Side-chain edits in a minibinder against a Roseomonas pentapeptide repeat protein

The target is a pentapeptide repeat-containing protein from Roseomonas, and the sequence used may be one domain of it: MSDIPLAIAAPLRPGEVVELRGRRIEVPLDLSGRALGHLDLRGTVFAAPLRLAGTVFEGLAWFQDCRFEGGIDASGARFDRDARFDGAVFERQARFSGAEFRGTASFDGARFAALAELDHAVAFGNLSCDSARFADSVTLQDTECLGGFWCNAARFDGRVDLRGLEVHGRIWLRGASGEKGPEALLREITAYGFSWT

The binder is an 88-residue minibinder that starts as: PTKYEVYHLVGRALIKARIDKYDLELVEDETPDGLKAVSRIYFEDGSTIRVWPTEDPDRVRILTSSGRHWEVEATEESIAAVFREIMS

Here is the predicted structure of the unmutated complex.
């Protein structure tokens, strides 16, 4: 039986709070182009595709420990505050191409089982993937990090595309591993600030 | 311009002025214009440059930690010219 909360599926007003933790949503959910208020979805399982293309998150965007079994498309989404995906599991393609992160964008400890697209994004705060694991390819092509780019202890088991990645803030790559080590990864980044490998 | 537009312009201006070895943040900070969201450039020697929008939508203010200041057009070129002057 579908367990989609009516509050998520309905048009949301700015400032509305949706607290739907630990749920399992078994049907496709399309919030593309909508403006959303505060969302606390920690631990939710999205068993079907989640579409957030062009969605504007005006408040909290808390997806910590979520599982995206059907994939997530957040291309062109805008996160006006922190976007938190700590510990999330992306079982299918995860698309954040062209996203705009106005607060911290955290993927700390997240696991990406398939292609991760973080290309052409703009991060005004820190973009963090500390301890994240990318089991397949990841691209950050042409992403602009006006803040920091943190990948301490991140594991890159597939191909890594960092062409055109520009970082103005601090780069942390200590303990990063996989096909390339921290020094090789840094050589592919256009770094204007300070870096630690 | 908005604080985010200024912040983006500052990033581009730093590139145009060929400045590196800094930390760039968008922070709330006290300025002569009151509490503002400033683009703060922090250098290893502890010196800073702060940039924020004015009431004029086409202009920004720039202040160094040594007390030097400017008001210029909110453009990549104008801001970069100030950055070159500061670093000269």
């Amino acid at each position: 039986m579908s367990d989609i909360p009516l509050a998520i599926a309905a048009p949301l007003r700015p400032g509305e709070v949706v607290e739907l933790r630990g749920r399992r949503i078994e049907v496709p959910l399309d919030l593309s182009g909508r403006a959303l208020g505060h969302l606390d979805l920690r631990g939710t399982v999205f068993a079907a595709p989640l579409r957030l293309a062009g969605t504007v998150f005006e408040g909290l965007a808390w997806f910590q420990d979520c599982r995206f079994e059907g994939g997530i498309d957040a291309s062109g989404a805008r996160f006006d505050r922190d976007a938190r995906f700590d510990g999330a599991v992306f079982e299918r393609q995860a698309r954040f191409s062209g996203a705009e992160f106005r607060g911290t964008a955290s993927f700390d400890g997240a696991r990406f089982a398939a292609l991760a697209e973080l290309d052409h994004a703009v991060a005004f705060g820190n973009l963090s993937c500390d301890s994240a694991r990318f089991a397949d390819s990841v691209t950050l092509q042409d992403t602009e990090c006006l803040g920091g780019f943190w990948c301490n202890a991140a594991r890159f088991d597939g191909r890594v595309d960092l062409r055109g990645l520009e970082v103005h803030g601090r780069i942390w790559l200590r303990g990063a591993s996989g096909e390339k080590g921290p020094e090789a990864l840094l050589r592919e980044i256009t770094a204007y600030g300070f870096s630690w490998t | 311009p908005t604080k985010y537009e200024v912040y983006h312009l500052v990033g581009r201006a730093l590139i145009k002025a060929r400045i590196d070895k800094y930390d760039l943040e968008l922070v709330e900070d006290e300025t002569p214009d009151g509490l503002k969201a400033v683009s703060r450039i922090y250098f290893e020697d502890g010196s800073t440059i702060r940039v924020w929008p004015t009431e004029d939508p086409d202009r920004v203010r720039i202040l160094t930690s040594s007390g030097r200041h400017w008001e210029v057009e909110a453009t990549e070129e104008s801001i970069a010219a100030v950055f070159r002057e500061i670093m000269s």

The site lies in the target's loops. The binder's first helix lies across target residues R102, F124, E144 and L146 and reaches H168 and Y192, while its loops and first strand meet target residues H168, R170, Y192 and F194.

Every structure and outcome here is predicted, and none rests on a binding measurement. Each variant is compared with the parent, the best design so far, and edits always name binder residues.

Problem: What do K21E and Y22S do to the starting design?

Solution: The variant ranks far lower and cannot be placed reliably on the target. In the parent, binder K21 makes a backbone hydrogen bond with target Y192 and rests on F194, while binder Y22 hydrogen-bonds to target H168 and lies against it and Y192. Serine probably cannot fill the ring's space, though the charge reversal may also matter.

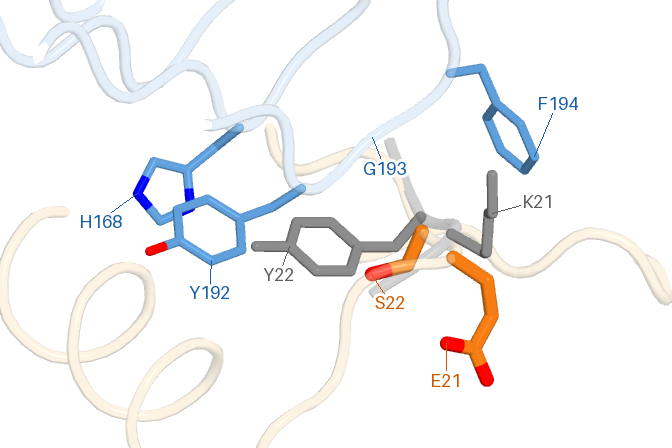
Y22S and K21E laid onto the parent's pose near target H168, Y192 and F194, with old side chains gray, new ones orange and target residues blue. The close-ups each come from a single predicted structure, whose polar contacts are dashed; the text counts only contacts that most of the models share.

Problem: How do H8Y, L24N and E44Q fare together?

Solution: They underperform badly in silico, leaving the pose uncertain. The parent's H8 hydrogen-bonds to target E144, and its L24 and E44 touch target H168 and F194, respectively. Tyrosine may be too long for that bond and asparagine too polar to replace leucine, but their effects cannot be separated.

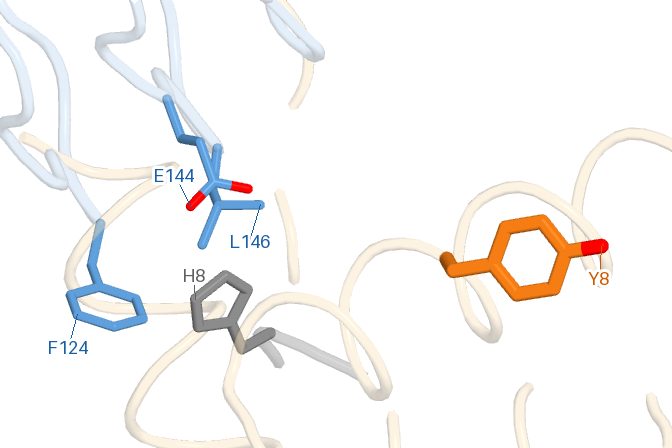
H8Y laid onto the parent's pose near target F124, E144 and L146.

Problem: What about H8K, K21M and L24H?

Solution: The ranking falls steeply, and no dependable pose emerges. Lysine could in principle pair with target E144, but it lacks the flat ring that binder H8 sets against target L146. The other edits may disturb contacts with target F194 and H168.

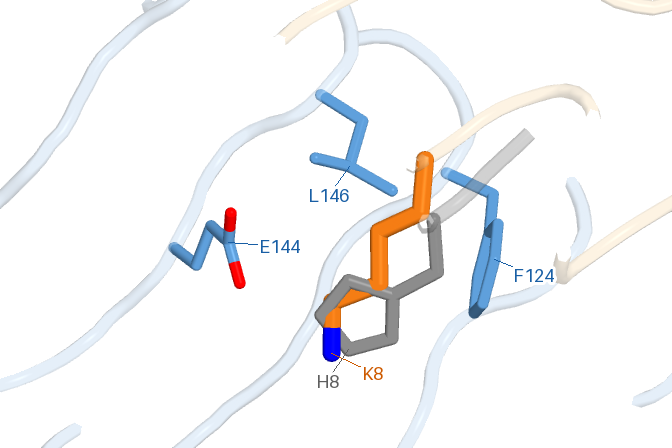
H8K beside target F124, E144 and L146.

Problem: What does H8M do alone?

Solution: It ranks lower. Methionine keeps the contact with target L146 and adds V122 and F124, but gives up the hydrogen bond to E144. Binder D20 also loses its packing against target Y192. The added nonpolar contact apparently does not repay the loss of a polar partner for the glutamate.

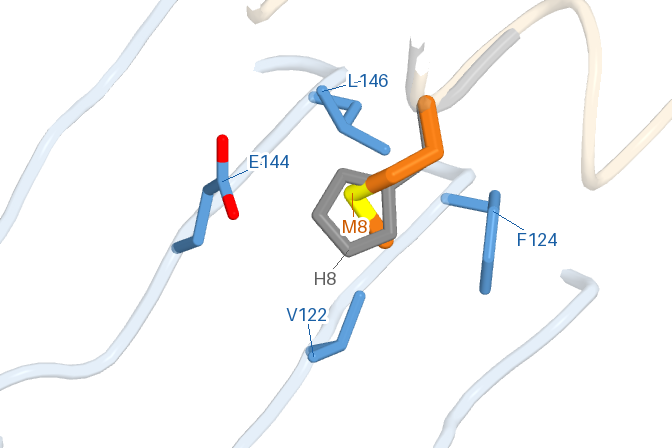
H8M among target V122, F124, E144 and L146.

Problem: Where do I15R, Y22M and E44M leave the design?

Solution: It ranks far below the parent, with no trustworthy placement. Binder I15 and Y22 originally share target H168 and Y192, and binder E44 meets target F194. Arginine brings charge to a packing position and methionine cannot reproduce tyrosine's hydrogen bond, so either could contribute.

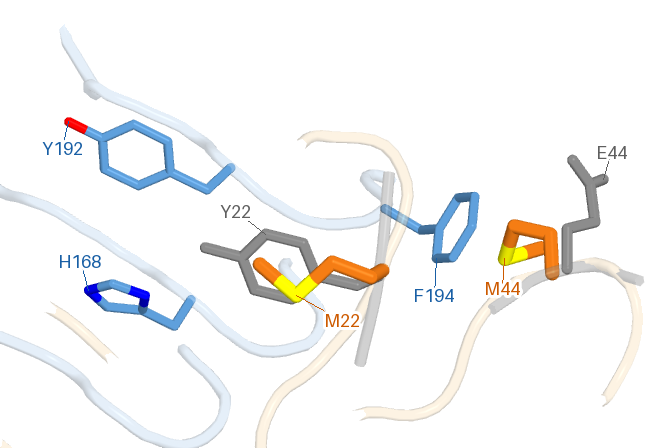
Y22M and E44M laid onto the parent's pose near target H168, Y192 and F194.

Problem: What follows from Y4D, Y7L and I15N, all in the first helix?

Solution: The variant underperforms heavily in silico, and its contacts are unresolved. In the parent, Y4 covers target R102 and F124, while Y7 covers target F124 and L146 and hydrogen-bonds to the L146 backbone. Removing both rings and making position 15 polar plausibly strips away much of the helix's packing surface.

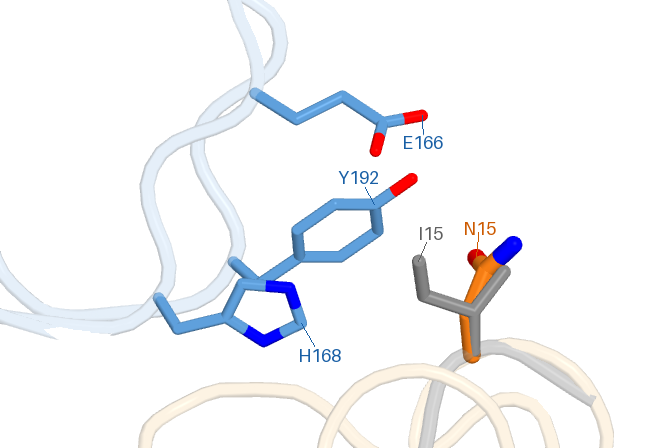
I15N laid onto the parent's pose near target E166, H168 and Y192.

Problem: How does the pair Y4F and L24I compare?

Solution: It outperforms the starting design in silico and becomes the parent. Binder F4 still lies against target R102 and F124, suggesting that the hydroxyl is dispensable, and binder I24 still meets target H168. These unchanged contacts do not explain the gain, and neither edit can be credited alone.

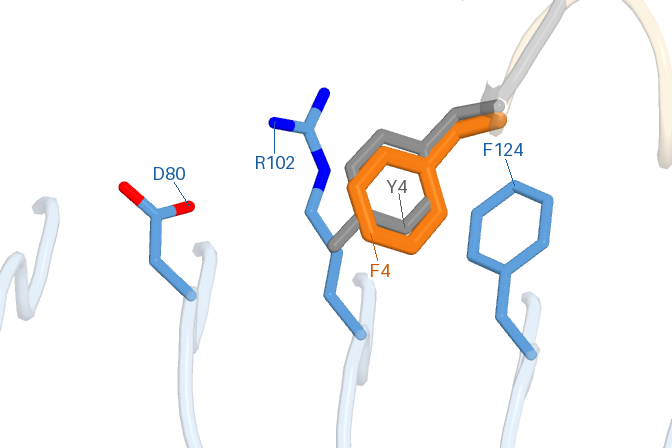
Y4F beside target D80, R102 and F124.

Problem: What happens with F4I, D20Y and K21L?

Solution: This variant ranks much lower and has no convincing pose. It removes the ring facing target R102 and F124 and replaces two charged loop residues beside target Y192. Lost aromatic packing or a crowded loop could be responsible.

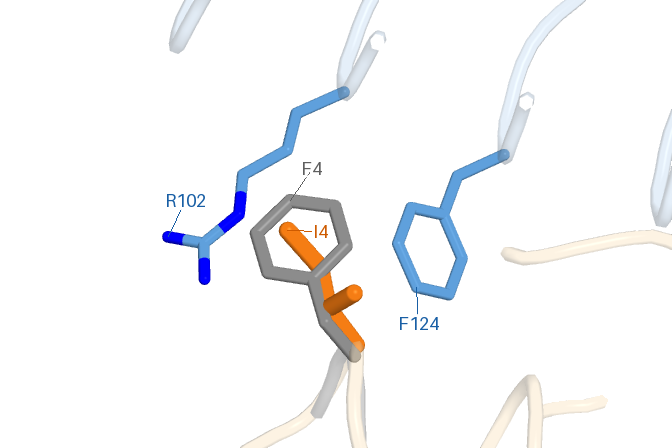
F4I laid onto the parent's pose near target R102 and F124.

Problem: And with I15V, Y22L and E44F?

Solution: The design drops far in rank, and its placement is unclear. Valine and leucine offer less surface to target H168 and Y192, and leucine's side chain cannot hydrogen-bond. Any packing that binder F44 might offer target F194 seems not to compensate.

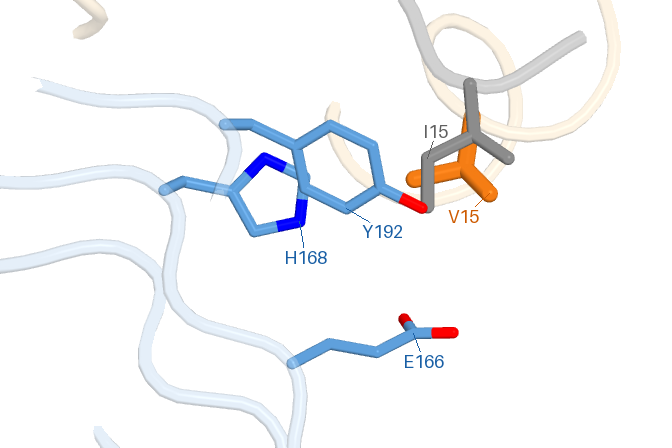
I15V beside target E166, H168 and Y192.

Problem: What is the effect of D20T by itself?

Solution: It underperforms in silico. Aspartate rests against target Y192, whereas threonine only grazes it. Binder Y7 also loses its hydrogen bond to the target L146 backbone, and binder D23 its packing against target R170, suggesting a shift that spreads beyond the loop.

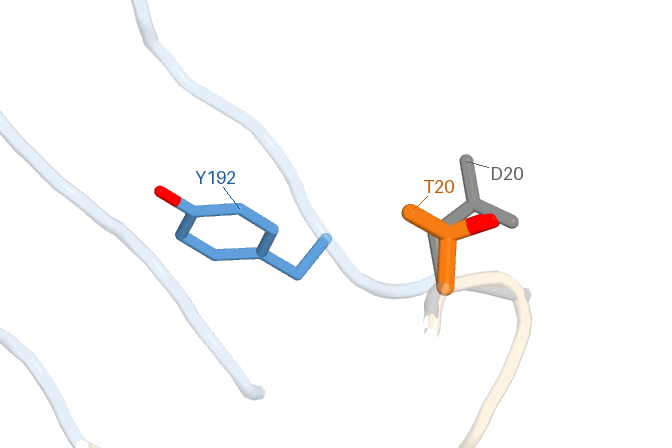
D20T beside target Y192.

Problem: How do G11N and I19V fare?

Solution: They rank far lower, without a reliable model of the complex. In the parent, G11 just brushes target L146 and H168, and I19 hardly reaches target Y192. Glycine may leave room for the helix to approach closely, although its role is not isolated.

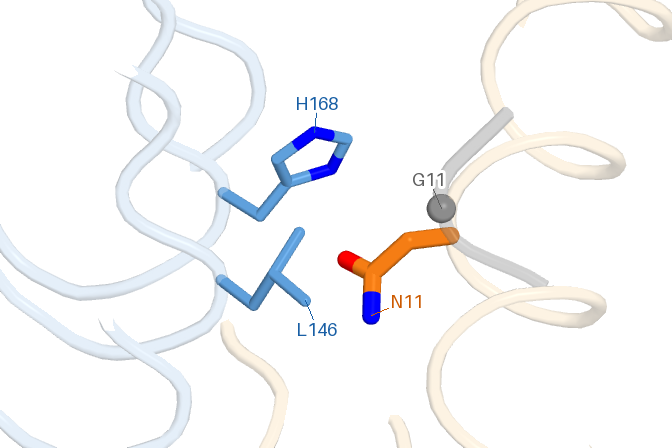
G11N beside target L146 and H168.

Problem: What comes of combining Y7Q, D20T and I24L?

Solution: The combination ranks higher, and all three edits are carried forward alongside F4. Binder Q7 preserves tyrosine's packing against target F124 and L146 and its bond to the L146 backbone. The restored binder L24 adds a backbone hydrogen bond with target H168, binder Y22 gains one with target Y192, and binder D23 reaches target F194.

Meanwhile, binder H8 loses contact with target V122 and F124, and T20 only skims target Y192. Since D20T alone ranks lower, the gain may come from the other edits or from how all three seat the backbone.

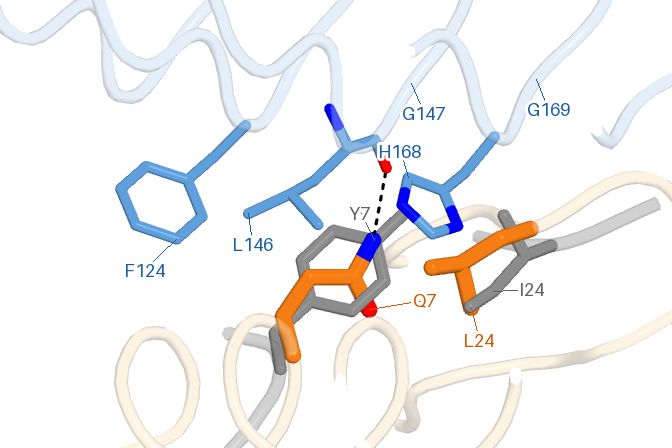
Y7Q and I24L near target F124, L146 and H168.

Problem: What does Q7F do to this parent?

Solution: It ranks lower. Phenylalanine still contacts target F124 and L146, but has no side-chain donor for the L146 backbone. The backbone bonds of binder Y22 and L24 also disappear, as does binder D23's contact with target F194, although binder H8 regains target V122. Packing alone appears insufficient at position 7.

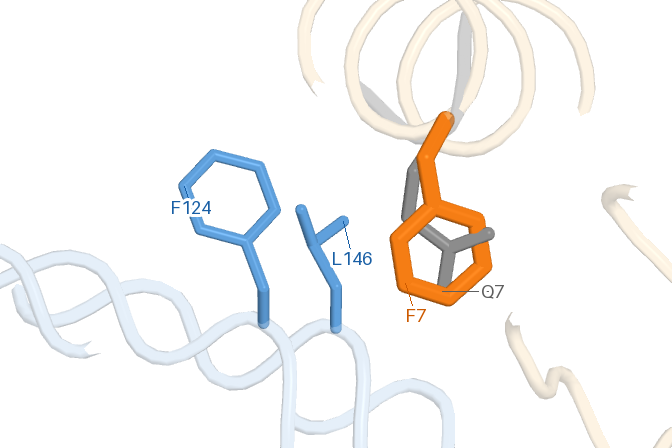
Q7F beside target F124 and L146.

Problem: What does Q7H do to the same parent?

Solution: Histidine outperforms glutamine in silico and is kept. It retains both the packing against target F124 and L146 and the bond to the L146 backbone. Binder H8 regains target V122, while binder Y22 loses its backbone bond with target Y192. A compact ring with a donor may fit better than flexible glutamine or longer tyrosine.

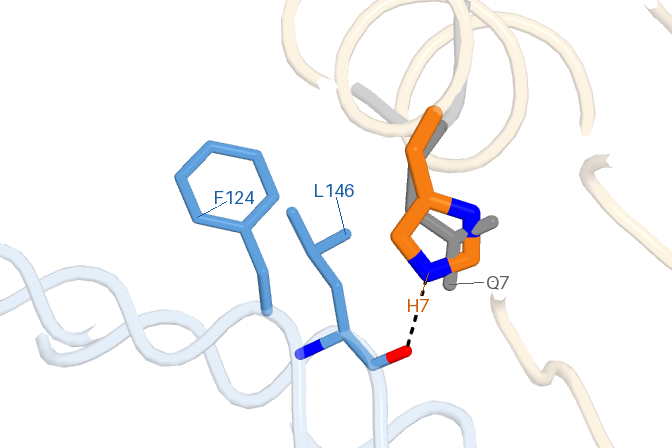
Q7H beside target F124 and L146.

Problem: How do Y22F and L24V compare with the parent?

Solution: They underperform by a wide margin in silico, leaving no credible pose. Both parent residues touch and hydrogen-bond to target H168, L24 through its backbone. Losing tyrosine's hydroxyl and shortening the leucine may each loosen that arrangement.

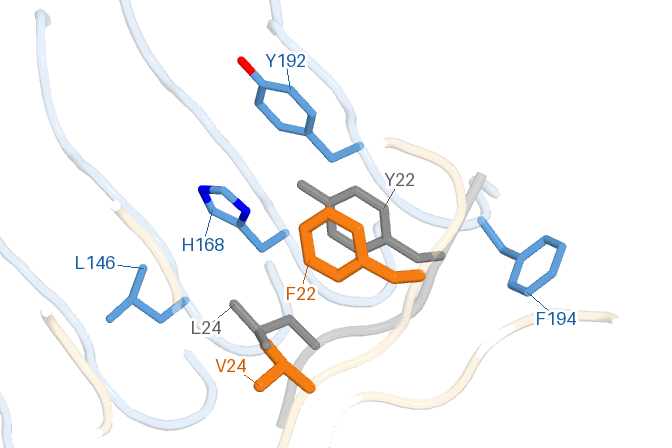
Y22F and L24V near target L146, H168, Y192 and F194.

The best design overall is the Q7H variant, which differs from the start by Y4F, Y7H and D20T. It ranks far higher than the start, and its interface is predicted with confidence.

Its sequence is: PTKFEVHHLVGRALIKARITKYDLELVEDETPDGLKAVSRIYFEDGSTIRVWPTEDPDRVRILTSSGRHWEVEATEESIAAVFREIMS

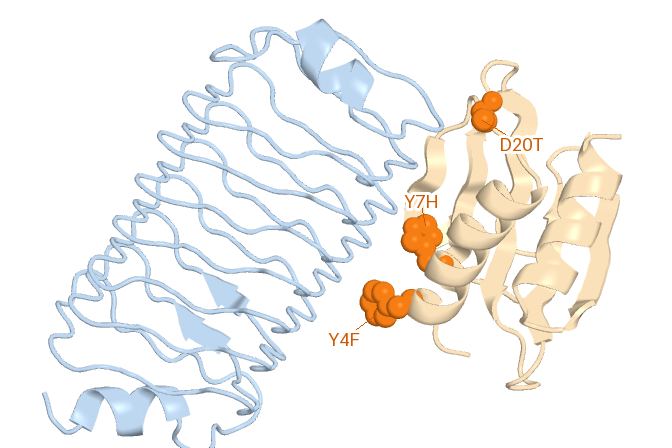
The final complex, with the target pale blue, the binder pale orange and side chains that differ from the start shown as orange spheres.

Along the binder's first helix, the predictions favor an aromatic ring at position 4 against target R102 and F124, and a side chain at 7 that both packs and hydrogen-bonds to the target L146 backbone, with histidine ranking best. They also favor histidine at 8 as a partner for target E144, which forms a salt bridge with binder R12. The evidence is clearest at 7 and 8, where single edits that remove the hydrogen bond rank lower.

Around target H168 and Y192, the favored design keeps binder I15, Y22 and L24 for packing, with hydrogen bonds from Y22 and the backbones of K21 and L24. Binder D23, never edited, pairs with target R170, and binder E44 rests on target F194. The predictions disfavor purely nonpolar replacements at 7 and 8. Judging only from combined edits, they also argue against replacing Y22, making position 15 smaller or polar, and enlarging G11.